Redesigning an antibody Fv against YazB

The target is YazB, a putative helix-turn-helix transcriptional regulator from Bacillales.

Target sequence: MDAYALARRIRAFRKLKGYTQSELADSLGVSIGVLGAIERGTRKPDVQMLKRVSDVLGIDYEELTDTTNGEKG

Starting antibody Fv: VH: EVQLVQSGAEVKKPGASVKVSCKASGYTFTDYTMHWVRQAPGQGLEWIGGIDPGYGNTKYRRKFQGRVTMTADTSTSTVYMELSSLRSEDTAVYYCTRTRGYYANSALGYWGQGTLVTVSS VL: DVQVTQSPSSLSASVGDRVTITCRSSQSIPEKYSNRGLSWYLHKPGKAPQLLIYGTSKRASGVPDRFSGSGSGTDFTLTISSLQPEDFATYYCLQTYSSPFTFGQGTKVEIK

A model of the two together, with the target as the first chain:
Amino acid sequence: MDAYALARRIRAFRKLKGYTQSELADSLGVSIGVLGAIERGTRKPDVQMLKRVSDVLGIDYEELTDTTNGEKG
Amino acid sequence: EVQLVQSGAEVKKPGASVKVSCKASGYTFTDYTMHWVRQAPGQGLEWIGGIDPGYGNTKYRRKFQGRVTMTADTSTSTVYMELSSLRSEDTAVYYCTRTRGYYANSALGYWGQGTLVTVSS
Amino acid sequence: DVQVTQSPSSLSASVGDRVTITCRSSQSIPEKYSNRGLSWYLHKPGKAPQLLIYGTSKRASGVPDRFSGSGSGTDFTLTISSLQPEDFATYYCLQTYSSPFTFGQGTKVEIK
């Protein structure tokens, strides 16, 4: 459940920020296949990868992951 | 505070190899990508490549592909750059530099003091 | 590969002058990358380079507000609004939009 919700959020934010999968994968330093698996929910990103996604996309980490009560600094 | 401390100057002959170390402190080593940049005498800055110590991924500028190897030792928070088949044109100051942000394409926010490598016959 | 070209390659200026350095990219950097793909560095002989501007226009920590960056697409600018004695150095732009990362050739700012 949480893995698929996170996957959909990553894809949604990527599209909102106007990145193709190829562009985001290059920015993250991963293959497009790895990013595709993350966005399909078949590969769970670790905290380090999520930090990179949030930084690349300019999205607060807590907002990206929706894993807390939404406190933002 | 973030610190990058590089190994000392090296003098090498053409055809030899050099391995430069860069010891990091003051941050979580595996969270940030480390790059290497050099400056030959009278020249500008030149990006060599980078390593992601968390995932082990490397990228090298094409002209160095096959001659450069970057490695990371997480137990000592140290990155290494080895350049082989040295030529006189490889004489330069070599800098390790860490990204400002978490991703590999981030700007280069922190720099080591530089390591002079001199290649002469 | 994306190349960046700086202009001028050198300049002479006096303390208090406004200095402008341009960086032109061989490919357009889409707006979503302009704040992350173009950065400016100061370099003095015998010292490590120092990050001045990242994301086209954001000052790095501790960088005085006389330094500013702007630009989009292929054209980017570093401005020093009132040159100080410590600002005589060589300045570099760097594109990290596309691998390999490439520096401009540098702009040497010298005392007049």

The site is largely helical. One stretch carries E23, D26 and S27, and another carries Q48, M49, K51, R52, D55 and V56, with Y19, G29 and D46 in nearby loops. Target residues have no prefix, while H: and L: mark the binder's heavy and light chains, each numbered sequentially. All structures and binding effects described here are inferred by computation, not observed.

In the starting model, H:D31 and H:D52 form salt bridges with K51 and R52, respectively. H:Y55, H:Y102 and H:Y103 lie along the stretch from Q48 to V56, and CDR-L1 reaches G18, Y19 and E23. Each candidate is made from the best design so far and compared with it.

Candidate 1. The swaps H:Y55Q and L:Y33M give a predicted loss. In CDR-H2, H:Y55 hydrogen-bonds to D46 and the backbone of M49 while resting against Q48, M49 and R52. In CDR-L1, L:Y33 lies against Y19. Both swaps trade a flat ring for a flexible chain, which may cover these surfaces less well. The candidate cannot be placed reliably on the target, and neither swap can be blamed alone. The starting design stays.

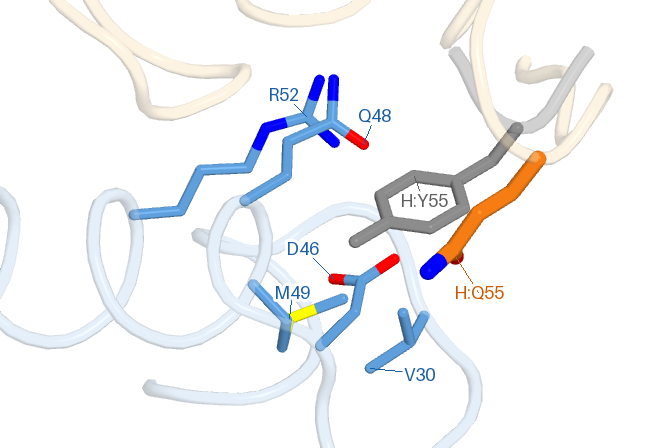
H:Y55Q beside target V30, D46, Q48, M49 and R52, with the old side chain gray, the new one orange and target residues blue. Only one of the repeated predictions is pictured each time, with dashes for its possible hydrogen bonds; the discussion ignores those that don't recur across predictions.

Candidate 2. For H:A104R with L:K32S, the predicted effect is positive. H:A104 in CDR-H3 has no lasting contact, whereas the arginine forms a salt bridge with D26 and hydrogen-bonds to its backbone. Its main chain bonds to that of S27, which the neighbouring H:Y103 and H:N105 now also engage. The light-chain swap gives up a salt bridge with E23 and a hydrogen bond to the G18 backbone, leaving a serine that only grazes K17. Closer seating of CDR-H3 may help, but this pair does not separate the two effects. Both swaps are carried forward.

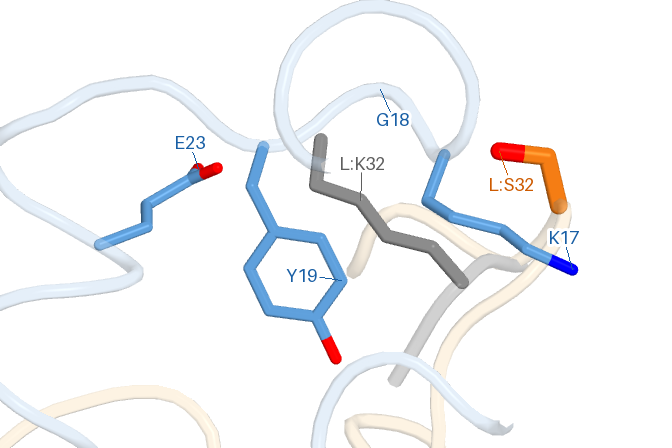
L:K32S beside target K17, G18, Y19 and E23.

Candidate 3. L:S34P brings a predicted gain. Neither serine nor proline keeps a contact with the target from this CDR-L1 position, but the adjacent L:N35 now rests against V56. Proline restricts the backbone, so it may act indirectly by favoring a useful loop shape. The swap is kept.

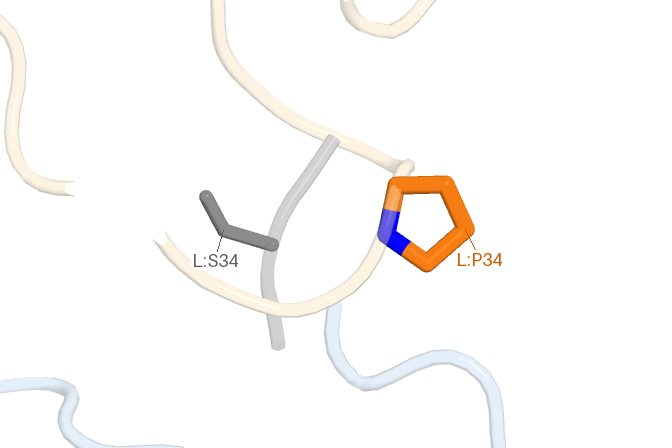
L:S34P, with the old binder laid onto the new pose and no target residue near enough to draw.

Candidate 4. H:D52N produces a large predicted loss. This CDR-H2 aspartate forms a salt bridge with R52, and asparagine, similar in size but neutral, offers only a hydrogen bond. Elsewhere L:Y33 gains contact with Y19, but packing is lost between H:Y55 and Q48, L:N35 and V56, and L:Y97 and E23. The negative charge opposite R52 appears to matter, and the aspartate stays.

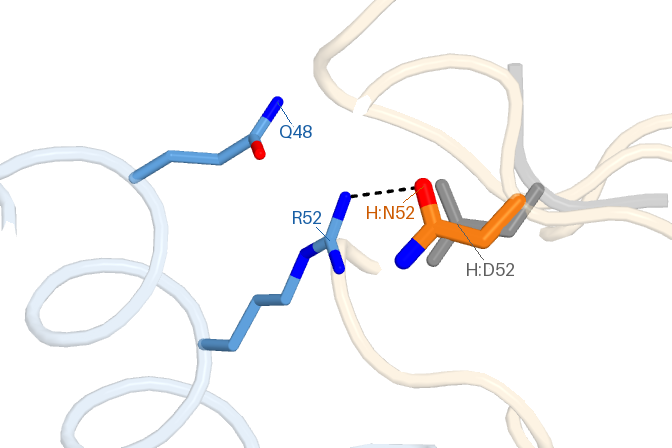
H:D52N with target Q48 and R52.

Candidate 5. Combining H:Y102K and L:R36Y has a strongly negative predicted effect. H:Y102 lies across K51, R52 and D55, and its backbone bonds to D55. L:R36 pairs with E23, rests against Y19 and bonds to the G18 backbone. No dependable pose emerges for the candidate. Lysine would bring positive charge close to K51 and R52, and tyrosine cannot form the salt bridge with E23, so either swap could be costly. Neither is kept.

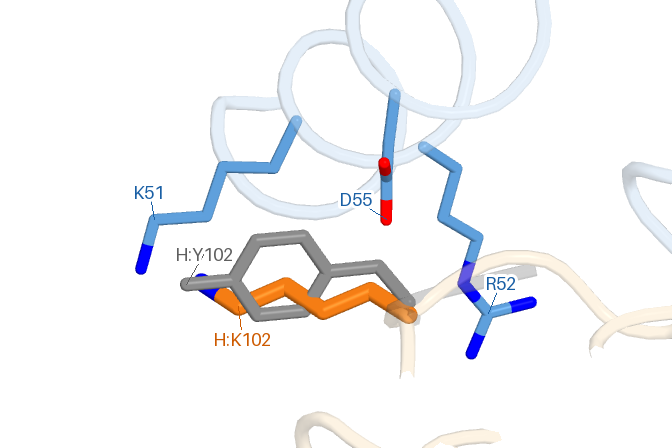
H:Y102K laid onto the earlier design's pose, beside target K51, R52 and D55.

Candidate 6. H:Y55N together with H:G101Y leads to a large predicted loss. Asparagine is probably too short to replace the tyrosine's reach to D46 and its packing on Q48, M49 and R52. The other swap puts a bulky ring in CDR-H3, where glycine only brushes D55. The candidate's placement is uncertain, so lost packing and crowding both remain possible causes. The pair is discarded.

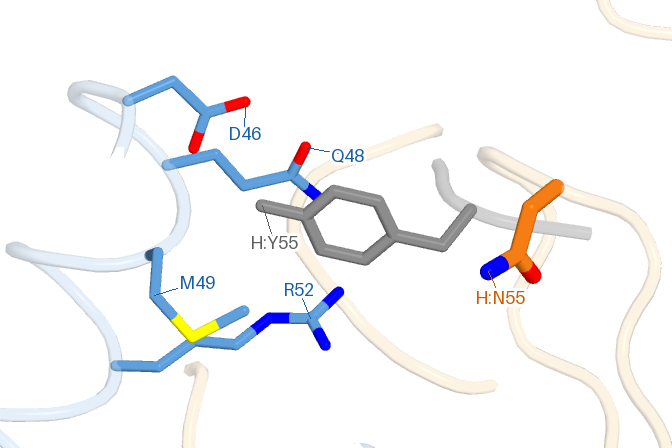
H:Y55N laid onto the earlier design's pose, beside target D46, Q48, M49 and R52.

Candidate 7. With H:Y103L and L:P30Y, the predicted effect is strongly negative. H:Y103 spans both helical stretches, touching S27, D55 and V56, while L:P30 makes only glancing contact with E23. Leucine may fail to span that gap, and removing proline may loosen CDR-L1. There is no trustworthy pose to distinguish these explanations, and the best design so far is unchanged.

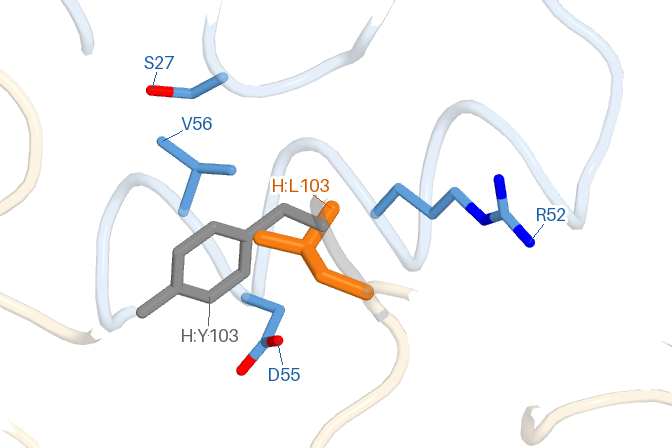
H:Y103L among target S27, R52, D55 and V56.

Candidate 8. Pairing H:Y102I with L:S32K gives a large predicted loss. Isoleucine still lies against K51, R52 and D55, although its backbone hydrogen bond goes to R52 instead of D55. The restored lysine touches G18 and bonds to its backbone, where serine has no lasting contact. Some packing is gained at D26 and Y19, but H:D31 loses its salt bridge with K51 and H:Y103 leaves S27. These indirect losses may outweigh the additions. Both swaps are dropped.

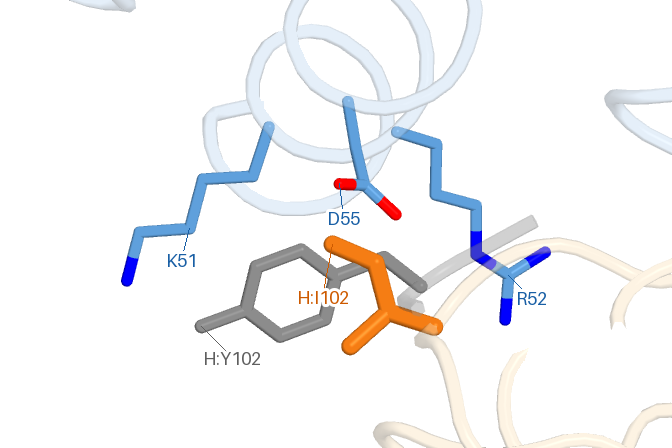
H:Y102I with target K51, R52 and D55.

Candidate 9. The predicted effect of H:G101H is strongly negative. Glycine scarcely meets D55, so there is little direct contact to lose, and the histidine variant has no reliable placement. Together with candidate 6, this suggests that the position lacks room for a ring or needs a backbone shape that favors glycine. H:G101 stays.

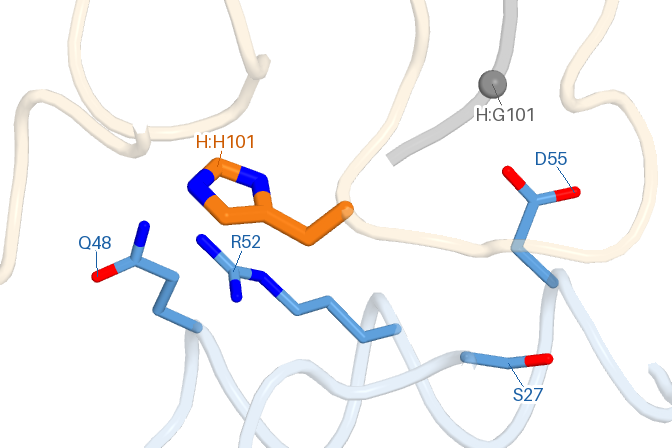
H:G101H laid onto the earlier design's pose, near target S27, Q48, R52 and D55.

Candidate 10. On its own, H:Y102I yields a predicted loss. Isoleucine preserves the packing on K51, R52 and D55, and its backbone bonds to both R52 and D55. H:Y55 adds packing on D46, as does L:Y33 on Y19, but the salt bridge between H:D31 and K51 again disappears. The broad tyrosine ring may help hold K51 in position for that pairing, and it is retained.

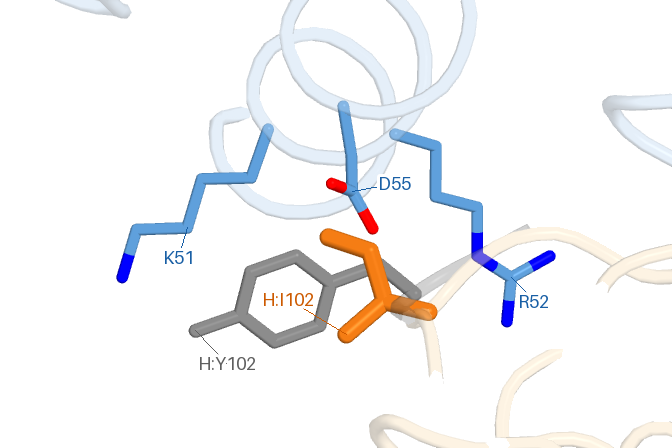
H:Y102I beside target K51, R52 and D55.

Candidate 11. L:S32K alone causes a large predicted loss. Unlike serine, the lysine engages the target, with hydrogen bonds to G18 and Y19 and a salt bridge with E23. However, L:R36 loses its own bridge to E23 and gains a bond to S27, L:Y33 shifts from K17 to Y19, and L:N35 leaves V56. The lysine may compete with L:R36 for one carboxylate and disturb the loop. A residue can thus gain contacts while the design as a whole suffers. Serine stays.

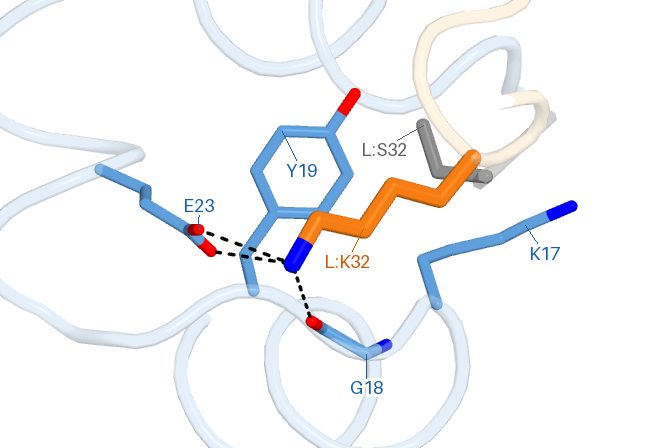
L:S32K with target K17, G18, Y19 and E23.

Candidate 12. For H:N105L, the predicted loss is large. This CDR-H3 asparagine both touches S27 and hydrogen-bonds to it. Leucine lies against D26 and S27, but its side chain cannot form that bond, and light-chain packing on V56 and E23 is also lost. This polar patch seems to prefer a polar partner, and the swap is rejected.

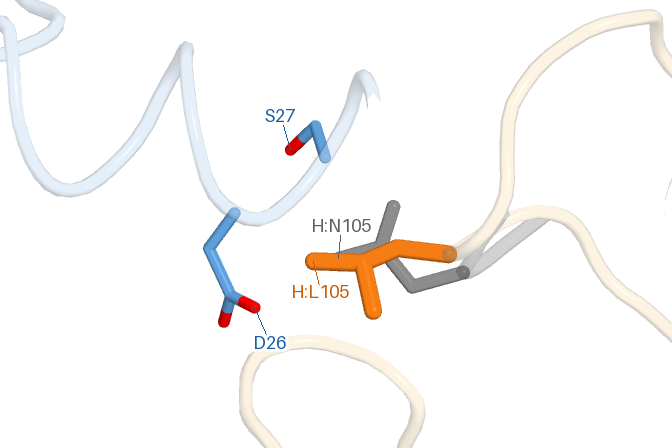
H:N105L beside target D26 and S27.

Candidate 13. H:R104W leaves predicted binding essentially unchanged. Tryptophan gives up the salt bridge and hydrogen bond with D26 but keeps the main-chain bond to S27. The charge pair therefore seems dispensable, although the contacts do not show what compensates for it. The best design so far keeps arginine.

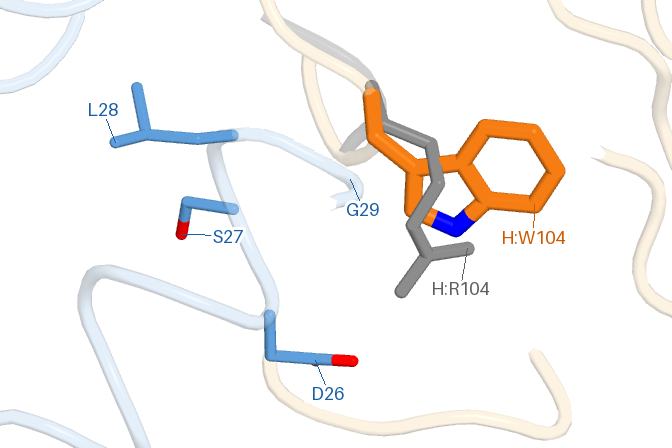
H:R104W near target D26, S27, L28 and G29.

Candidate 14. H:T33F delivers a large predicted gain. The CDR-H1 threonine has no persistent contact, whereas phenylalanine reaches both G29 and R52. A flat ring suits the exposed backbone of a glycine and the long side chain of an arginine, and it probably fills unused space between them. H:Y55 also gains packing on D46 and H:R104 on S27, while L:Y33 leaves K17. The swap is carried forward.

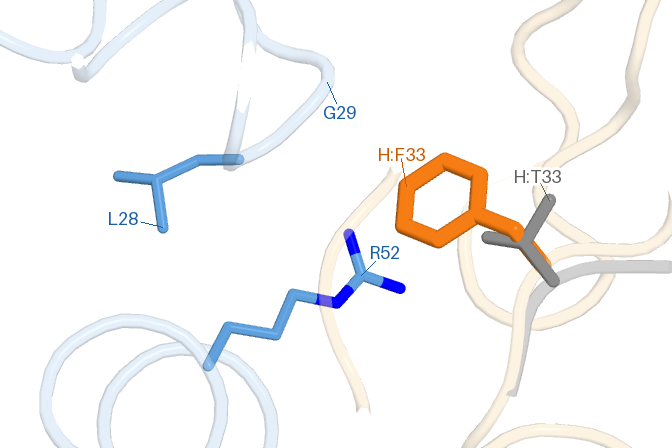
H:T33F with target L28, G29 and R52.

Candidate 15. H:R104T has a negative predicted effect. Threonine keeps the main-chain bond and packing with S27 but loses the interactions with D26, while L:Y33 returns to K17. Charge alone is an incomplete explanation, because tryptophan loses the same interactions without evident cost, albeit before H:T33F is present. A large side chain may suit this position better than a short, branched one. Arginine stays.

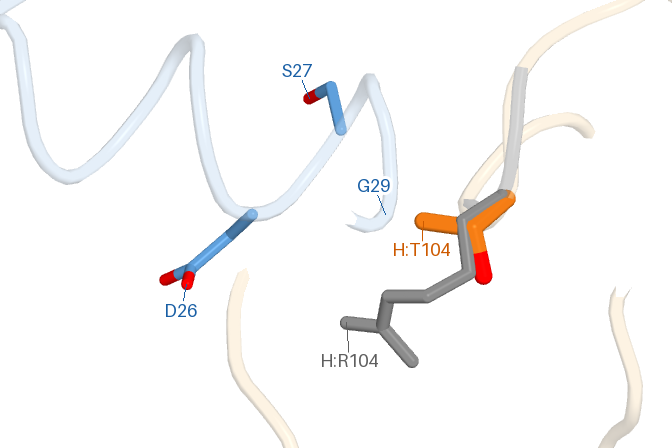
H:R104T beside target D26, S27 and G29.

The best design overall is candidate 14, which carries H:T33F, H:A104R, L:K32S and L:S34P. It shows a large predicted gain over the start, and its interface is modelled with confidence.

Final sequence: VH: EVQLVQSGAEVKKPGASVKVSCKASGYTFTDYFMHWVRQAPGQGLEWIGGIDPGYGNTKYRRKFQGRVTMTADTSTSTVYMELSSLRSEDTAVYYCTRTRGYYRNSALGYWGQGTLVTVSS VL: DVQVTQSPSSLSASVGDRVTITCRSSQSIPESYPNRGLSWYLHKPGKAPQLLIYGTSKRASGVPDRFSGSGSGTDFTLTISSLQPEDFATYYCLQTYSSPFTFGQGTKVEIK

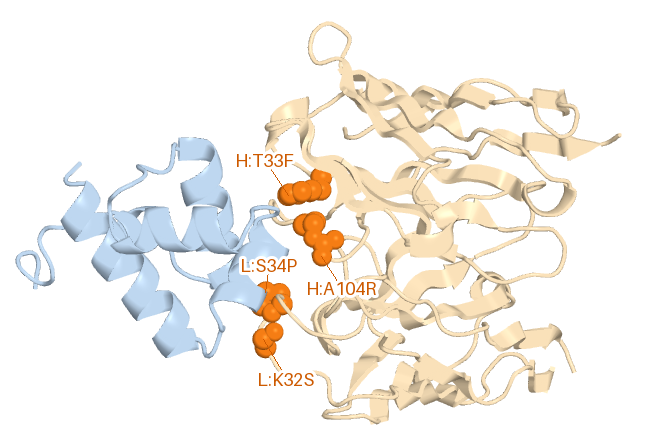
The whole final complex, with the target pale blue, the binder pale orange and side chains that differ from the start as orange spheres.

Against YazB, the predictions favor aromatic packing supported by matched charges. H:F33, H:Y55 and H:Y102 surround R52, and H:Y103 links S27 to D55 and V56, although the evidence for H:Y55 and H:Y103 comes only from paired swaps. Acidic H:D52 and H:D31 face R52 and K51, while basic L:R36 faces E23. At D26 and S27, the models favor a hydrogen-bonding side chain at H:105 and a large one at H:104, whose backbone bonds to S27. In CDR-L1 they favor serine at L:32 and proline at L:34, though neither holds the target directly. They disfavor neutralizing H:D52, putting a ring at H:101, replacing H:Y102 or H:N105 with a branched hydrophobic residue, and restoring lysine at L:32.